Client: My target is a glycosyltransferase family 2 protein from Corallococcus carmarthensis: MSNPTPKRPRVSVVIPAFNVERYLGAALASALGQTVEDVEVVVVDDGSTDGTVAVARGQGDARVRVFENERNQGPARTRNVAIEQARGEWIAILDADDWWKQDRLERLLGNRPANDVP

My starting design is a 93-residue minibinder: MSKREEFLALVEEVKRAGLNSPEQIREVIRFYREHIREVAGLASELRKAIPYAAVDGKLPPEDVEALRDELNEVEILAEKLLGPPEDFYRLRR

Predicted starting complex, target first:
């Protein structure tokens, strides 16, 4: 049985996460609330010991995909795992303890001229 | 070091370098563009640190947002001058 042809998101928001249960909710909300709606959010948990995974999996938004490393491997490797899972045309990396203004992705896509689609 | 002292040091380095060809000038320009990128990176690091400093309620939420906005303006200016940050790029298939 094959999956339906996946719709390619415009942007994959990549969030490497480790012990960020206090912050991840805001990060996810800011990524999901972007004025650019055609996004996926790829969270890779790096072996957290707090409620980080529960926060990530509890979003209730189908655009969120959550992966877990078997053990802590460090932020660089975790980011790279998320990039490997990403399906979007563009990659945007969001630290799990940060959040974006709602027009960030629109601005970044527009700083490359709006009609400059590679 | 004060911002004025940093500026004067950069000016003095340009004067002393003996820039006699376009290639040498382009290398100095590349150095300054990388410096701008570094400053924007430091602004980003400080912007991300503000919520940690405010966790115990020591900063009102409106000040947290205002300070983050001021730092984000530095990042936006760098984006306009140098292009998108390195953590935003097209994924090759």

Where does it sit?

Consultant: Its third and fourth helices lie against the target's R22 and Y23, the loop from D95 to K101, and the helix carrying R104, R107 and L108. A short strand near the binder's end pairs with the target's strand from W90 to I93. All structures and binding effects here are computed predictions, not experimental findings.

Client: Call the best design so far the template. Following R47Y, F88I and Y89M, how does the candidate compare with it?

Consultant: It is predicted to bind far worse. The binder's R47 forms a salt bridge with the target's D98, while its F88 and Y89 lie along the target's strand. The candidate gives up a charge and two aromatic rings, but has no reliable pose to show which loss matters.

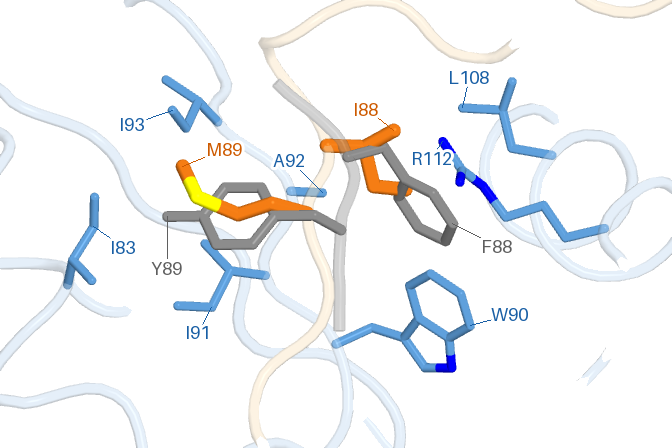
F88I and Y89M near the target's W90, I91, A92 and L108, with old side chains gray, new ones orange and target residues blue. Throughout, dashed lines are the polar contacts of just the one model drawn; the text counts only contacts that most of the models share.

Client: Tell me what P85F does to affinity.

Consultant: It lowers predicted affinity sharply. This loop proline only grazes the target's R104 and L108, and the mutant has no trustworthy pose. Proline may shape the approach to the binder's strand, or phenylalanine may be too bulky here.

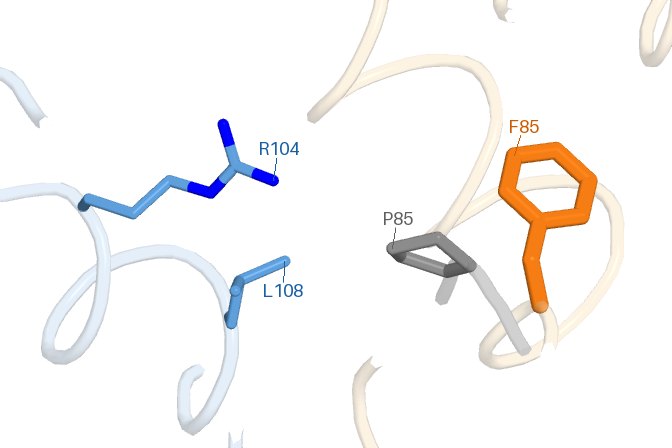
P85F beside the target's R104 and L108.

Client: Before I order Y52E, D69P and Y89H together, do they hurt binding?

Consultant: Yes, predicted binding suffers badly, and no clear pose emerges. The binder's Y52 rests on the target's Y23 and hydrogen-bonds to its D97, an acid that could repel glutamate. Proline at 69 removes a salt bridge to the target's K101 and may distort the fourth helix. Neither effect can be separated from the strand mutation.

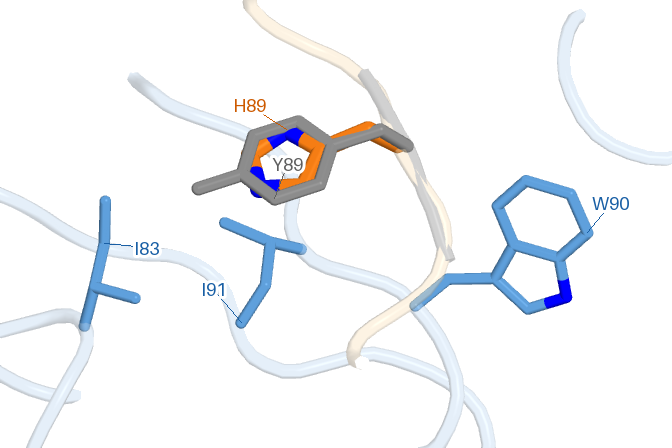
Y89H near the target's I83, W90 and I91.

Client: How does a candidate with I50L, P51L and Y52R compare?

Consultant: It is expected to bind comparably, so the template stays. In the third helix, L51 extends proline's contact with the target's W99 to Y23, A26, D97 and D98. The binder's R52 keeps the Y23 contact and forms a salt bridge with D97, while L50 makes no lasting contact. However, the binder's R68 and D69 lose their salt bridges, so gains and losses may cancel.

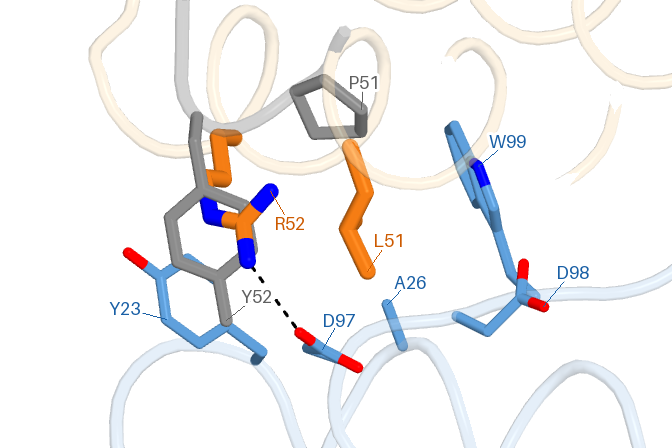
P51L and Y52R among the target's Y23, A26, D97, D98 and W99.

Client: What does N72Q do to affinity?

Consultant: It lowers it, in the prediction. This fourth-helix asparagine just brushes the target's R107, and glutamine offers the same amide on a longer arm. With no dependable pose for the mutant, the contacts don't explain the drop.

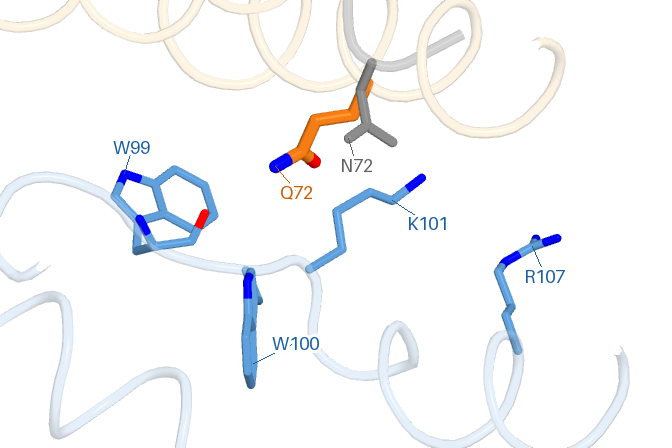
N72Q near the target's W99, W100, K101 and R107.

Client: Would V64M, P84Q and Y89I hurt?

Consultant: Yes, modelled binding suffers severely, and the placement becomes uncertain. The binder's V64 skims the target's W99, and its P84 rests on the target's R112. Its Y89 pairs with the target's I91 through the backbone, which isoleucine could also do, so lost side-chain packing or a looser loop may be responsible.

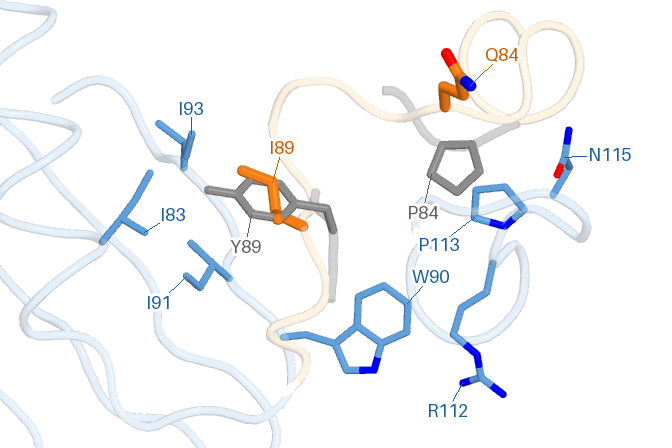
Y89I and P84Q near the target's W90, I91, I93 and R112.

Client: Following Y52G, R68P and L91F, how does the binder compare?

Consultant: It is predicted to bind worse, with no settled pose. Glycine and proline both tend to destabilize helices, and here they remove side chains that meet the target's Y23, D97, D98 and W99. That could mask whatever happens at binder position 91, where leucine touches the target's A86 and I91.

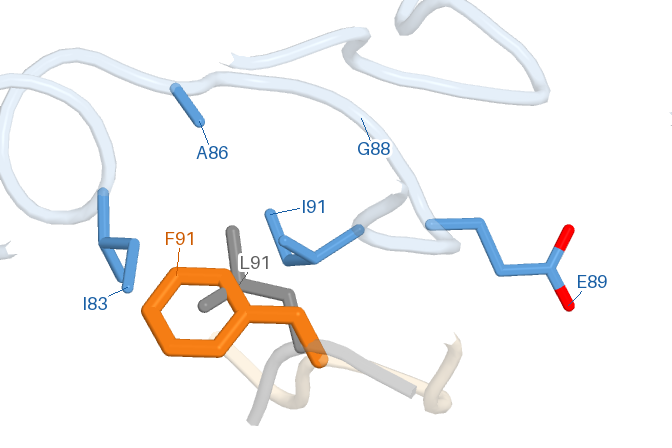
L91F near the target's I83, A86, E89 and I91.

Client: Tell me what R47N, R68F and F88L do to affinity.

Consultant: They lower computed affinity steeply. Both binder arginines form salt bridges with the target's D98, which neither replacement can do. Leucine also offers less surface to the target's hydrophobic patch under position 88. No credible pose remains to separate these effects.

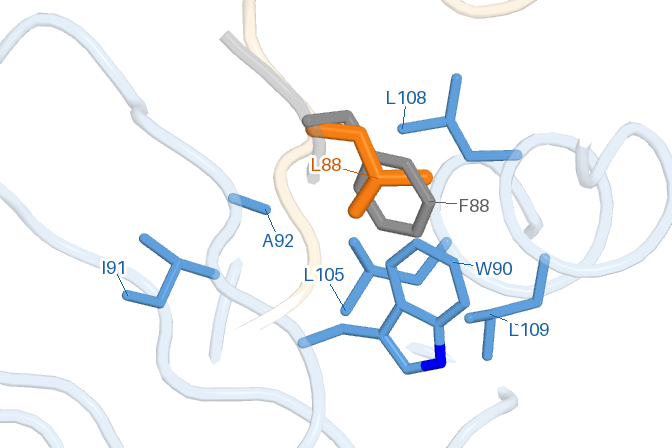
F88L near the target's W90, A92, L105, L108 and L109.

Client: Before I put R68M alone on the order sheet, does it hurt?

Consultant: Yes, predicted binding suffers. The binder's R68 lies against the target's W99, hydrogen-bonds to its backbone and pairs with D98. Methionine keeps a long chain but lacks the charged tip, so I infer that this template benefits from those polar contacts, though the mutant's pose is unresolved.

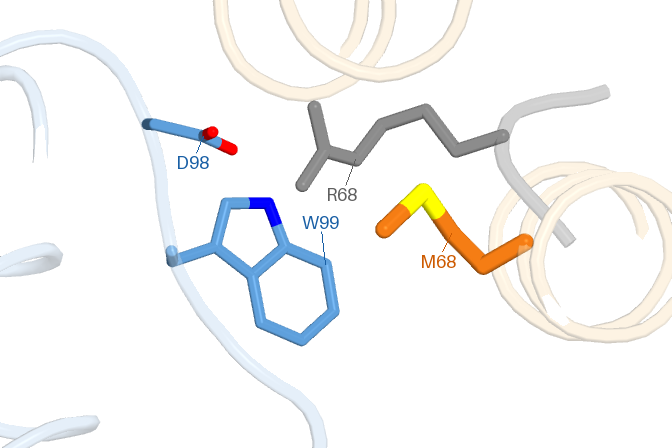
R68M beside the target's D98 and W99.

Client: How does the combination of K48R, Y52A and F88Q compare?

Consultant: It is expected to bind much worse, and no convincing complex forms. Arginine keeps the charge that the binder's K48 offers the target's D95. Likelier causes are alanine's short reach toward the target's Y23 and a polar glutamine facing its hydrophobic patch, but neither is isolated.

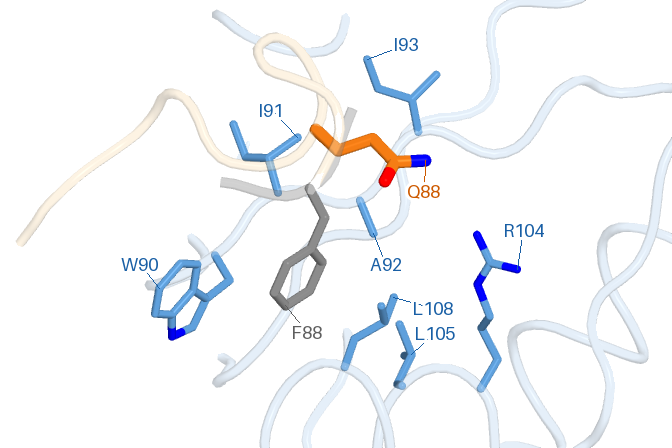
F88Q near the target's W90, A92, L105 and L108.

Client: What do D69E, I76G and R90S do to affinity?

Consultant: They lower it greatly in the model, leaving the pose in doubt. Glutamate preserves the charge facing the target's K101. Glycine, though, removes the binder's I76 from against the target's R107, and serine cannot reproduce the salt bridge from the binder's R90 to the target's E89. Either loss could contribute.

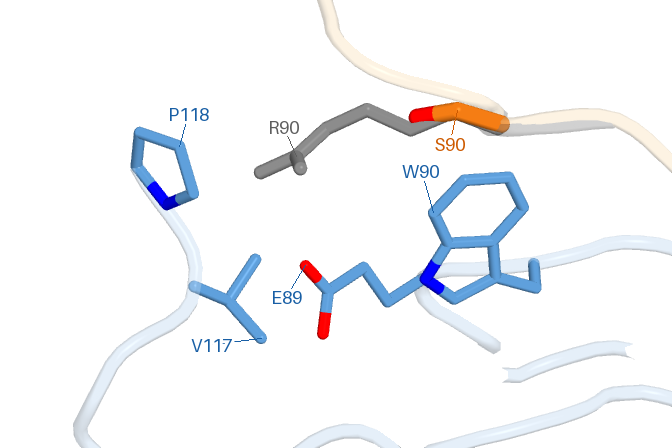
R90S near the target's E89, W90, V117 and P118.

Client: If I order V55I, P84R and F88L, does binding suffer?

Consultant: Yes, heavily, by prediction. Isoleucine adds bulk where the binder's V55 meets the target's R22 and Y23, arginine brings a like charge toward the target's R112, and position 88 loses its ring. Without a firm pose, all remain suspects.

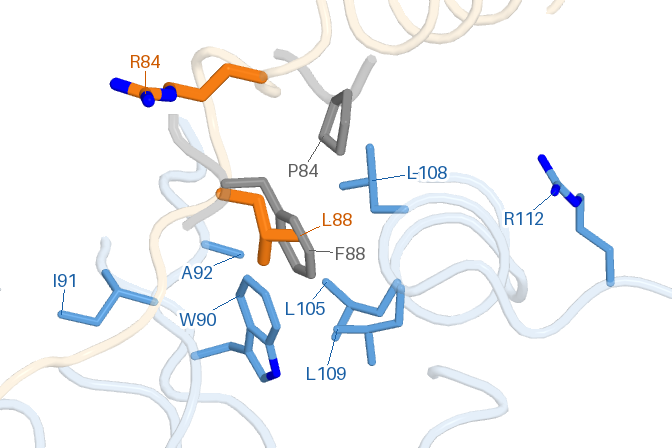
F88L and P84R near the target's W90, L108, L109 and R112.

Client: Following V55R, R68L and E79L, how does the candidate compare?

Consultant: It is predicted to bind far worse and finds no definite position. The binder's E79 loses the charge that pairs with the target's R104 and R107, and its R68 the charge that pairs with D98. Arginine at 55 would also approach the target's R22. Each change plausibly worsens the charge match.

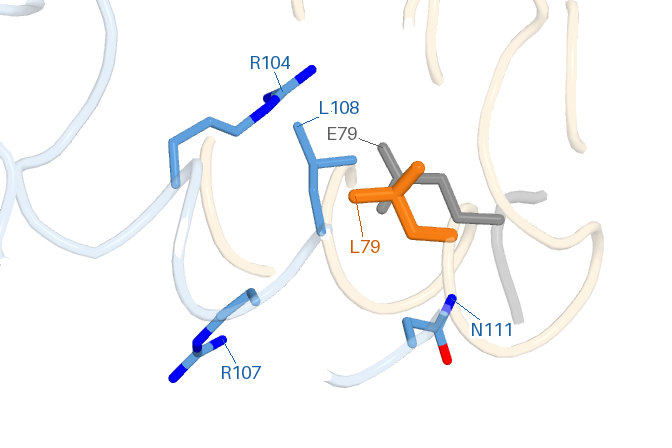
E79L near the target's R104, R107, L108 and N111.

Client: Tell me what F88V alone does to affinity.

Consultant: It lowers predicted affinity drastically. The binder's F88 nestles among the target's W90, A92, L108 and L109. Valine is hydrophobic and suits strands, yet the pose becomes unreliable, which suggests that this patch needs a larger, perhaps aromatic, side chain.

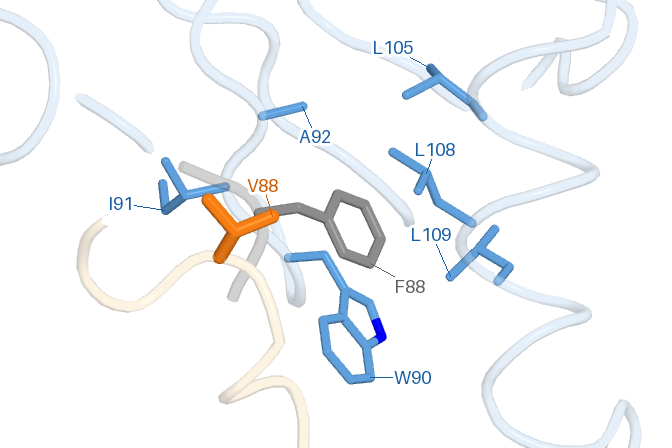
F88V laid onto the earlier design's pose, near the target's W90, A92, L108 and L109.

Client: Do E65W, D69N and F88L hurt?

Consultant: Yes, expected binding suffers greatly, with no assured pose. Tryptophan adds bulk where the binder's E65 lightly meets the target's W99, and asparagine drops the charge facing the target's K101. The result also fits a need for phenylalanine at 88, without isolating it.

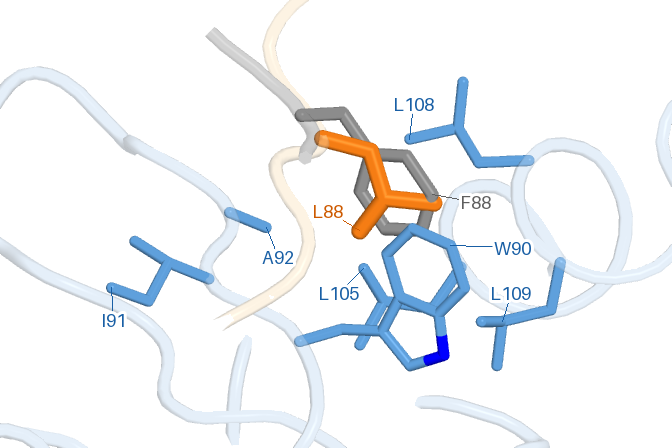
F88L beside the target's W90, A92, L108 and L109.

Client: How does a candidate with I50L, P51L and L91F compare?

Consultant: It is predicted to bind better and becomes the template. The binder's L51 again spreads across the target's Y23, A26 and D97 to W99, with L50 just reaching W99. Its F91 keeps the backbone hydrogen bonds to the target's R8 and E89, stays on I91, and trades A86 for I83.

Broader hydrophobic packing may outweigh the salt bridges lost from the binder's R68 to D98 and from its E79 to R104. The earlier candidate with both leucines differs at 52 and 91, so no single mutation earns the credit.

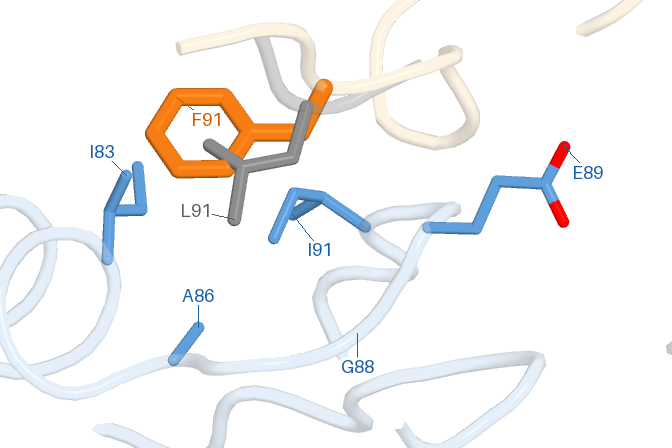
L91F beside the target's I83, A86, E89 and I91.

Client: On this template, what does N72Q do to affinity?

Consultant: It raises modelled affinity, and I carry it forward. Here asparagine touches the target's K101 and hydrogen-bonds to R107. Glutamine instead hydrogen-bonds to the K101 backbone and lies against W100, K101 and R104. The binder's R68 also gains a hydrogen bond to the target's W100 backbone, and its E73 a salt bridge with K101. Since this mutation scores worse on the starting design, the extra reach seems useful only in the altered interface.

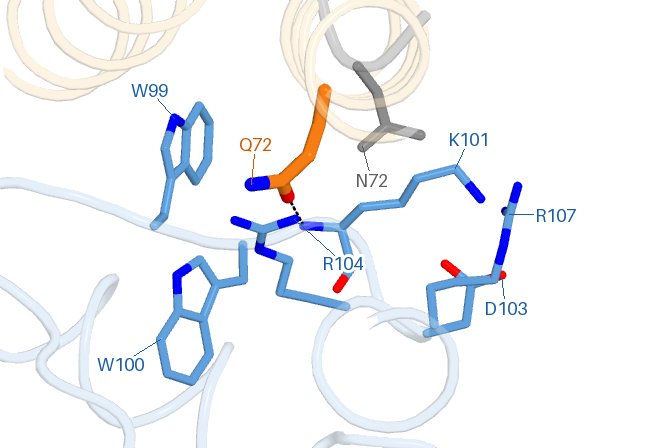
N72Q among the target's W100, K101, R104 and R107.

Client: Before I add V39T, L42E and L77E to the order, do they hurt?

Consultant: No, they are predicted to help greatly, and this becomes the template. Positions 39 and 42 lie in a binder loop and 77 in the fourth helix, none in sustained contact with the target before or after. The binder's R47 and K48 gain packing on the target's D98 and D95, but such small shifts hardly explain the gain. Polar residues may favor the binder's own fold or positioning.

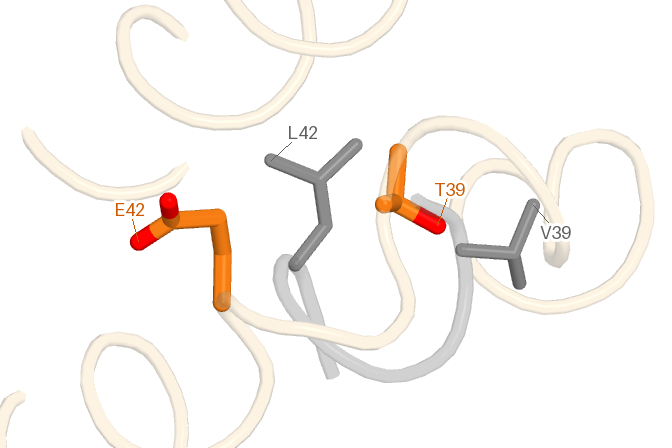
V39T and L42E, with no target residue close enough to be drawn.

Client: Following E42L, how does the binder compare with that template?

Consultant: It is predicted to bind far worse, so glutamate stays. Neither residue holds a contact with the target, though the packing just gained by the binder's R47 and K48 disappears. This isolates E42 as important alongside T39 and E77, presumably through an indirect effect.

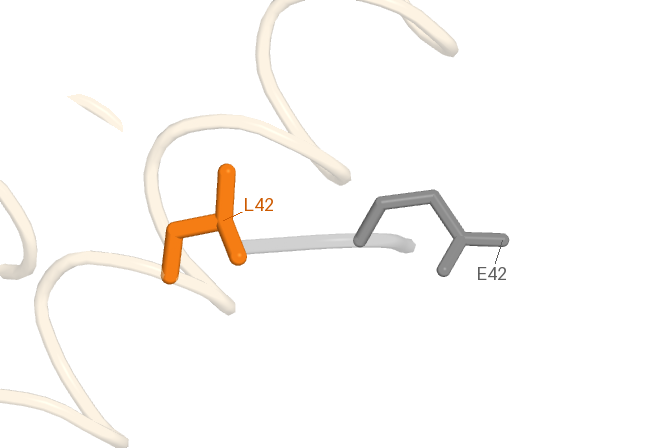
E42L with the old binder laid onto the new pose, and no target residue close enough to be drawn.

Client: Which design comes out best overall?

Consultant: The one carrying V39T, L42E, I50L, P51L, N72Q, L77E and L91F, predicted to bind far better than the start and with a confidently modelled interface: MSKREEFLALVEEVKRAGLNSPEQIREVIRFYREHIRETAGEASELRKALLYAAVDGKLPPEDVEALRDELQEVEIEAEKLLGPPEDFYRFRR

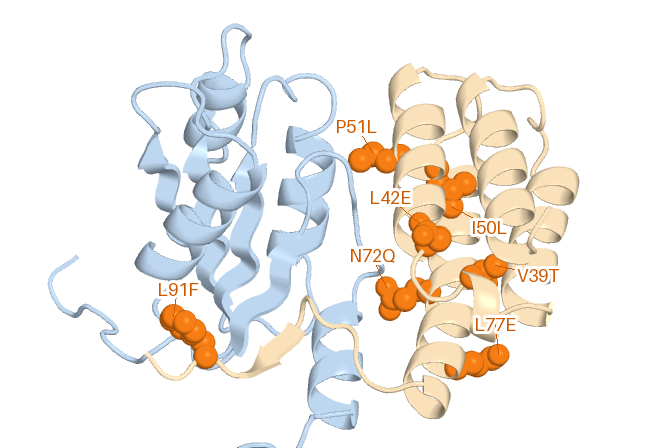
The whole final complex, with the target pale blue, the binder pale orange and side chains that differ from the start as orange spheres.

Client: So what does this target want from a binder?

Consultant: The predictions favor a strand that pairs with the target's I91 and I93, with the binder's F88 covering the hydrophobic patch beside it. Y89, R90 and F91 complete that end of the binder, though none is tested alone.

On the helices, they favor matched charges: the binder's R47 and K48 facing the target's acidic D95, D97 and D98, and its E73 and E79 facing the target's K101, R104 and R107. The binder's L51, Y52 and V55 supply hydrophobic packing around the target's Y23, while its R68 and, in this setting, Q72 supply long polar side chains that reach the backbone of the target's W100 and K101. Away from the interface, they favor glutamate at binder position 42.

They disfavor shrinking F88, replacing P85 with phenylalanine, removing the charge of R68 and restoring leucine at 42. Putting glycine or proline into the helices also looks unwise, although that evidence comes only from combined mutations.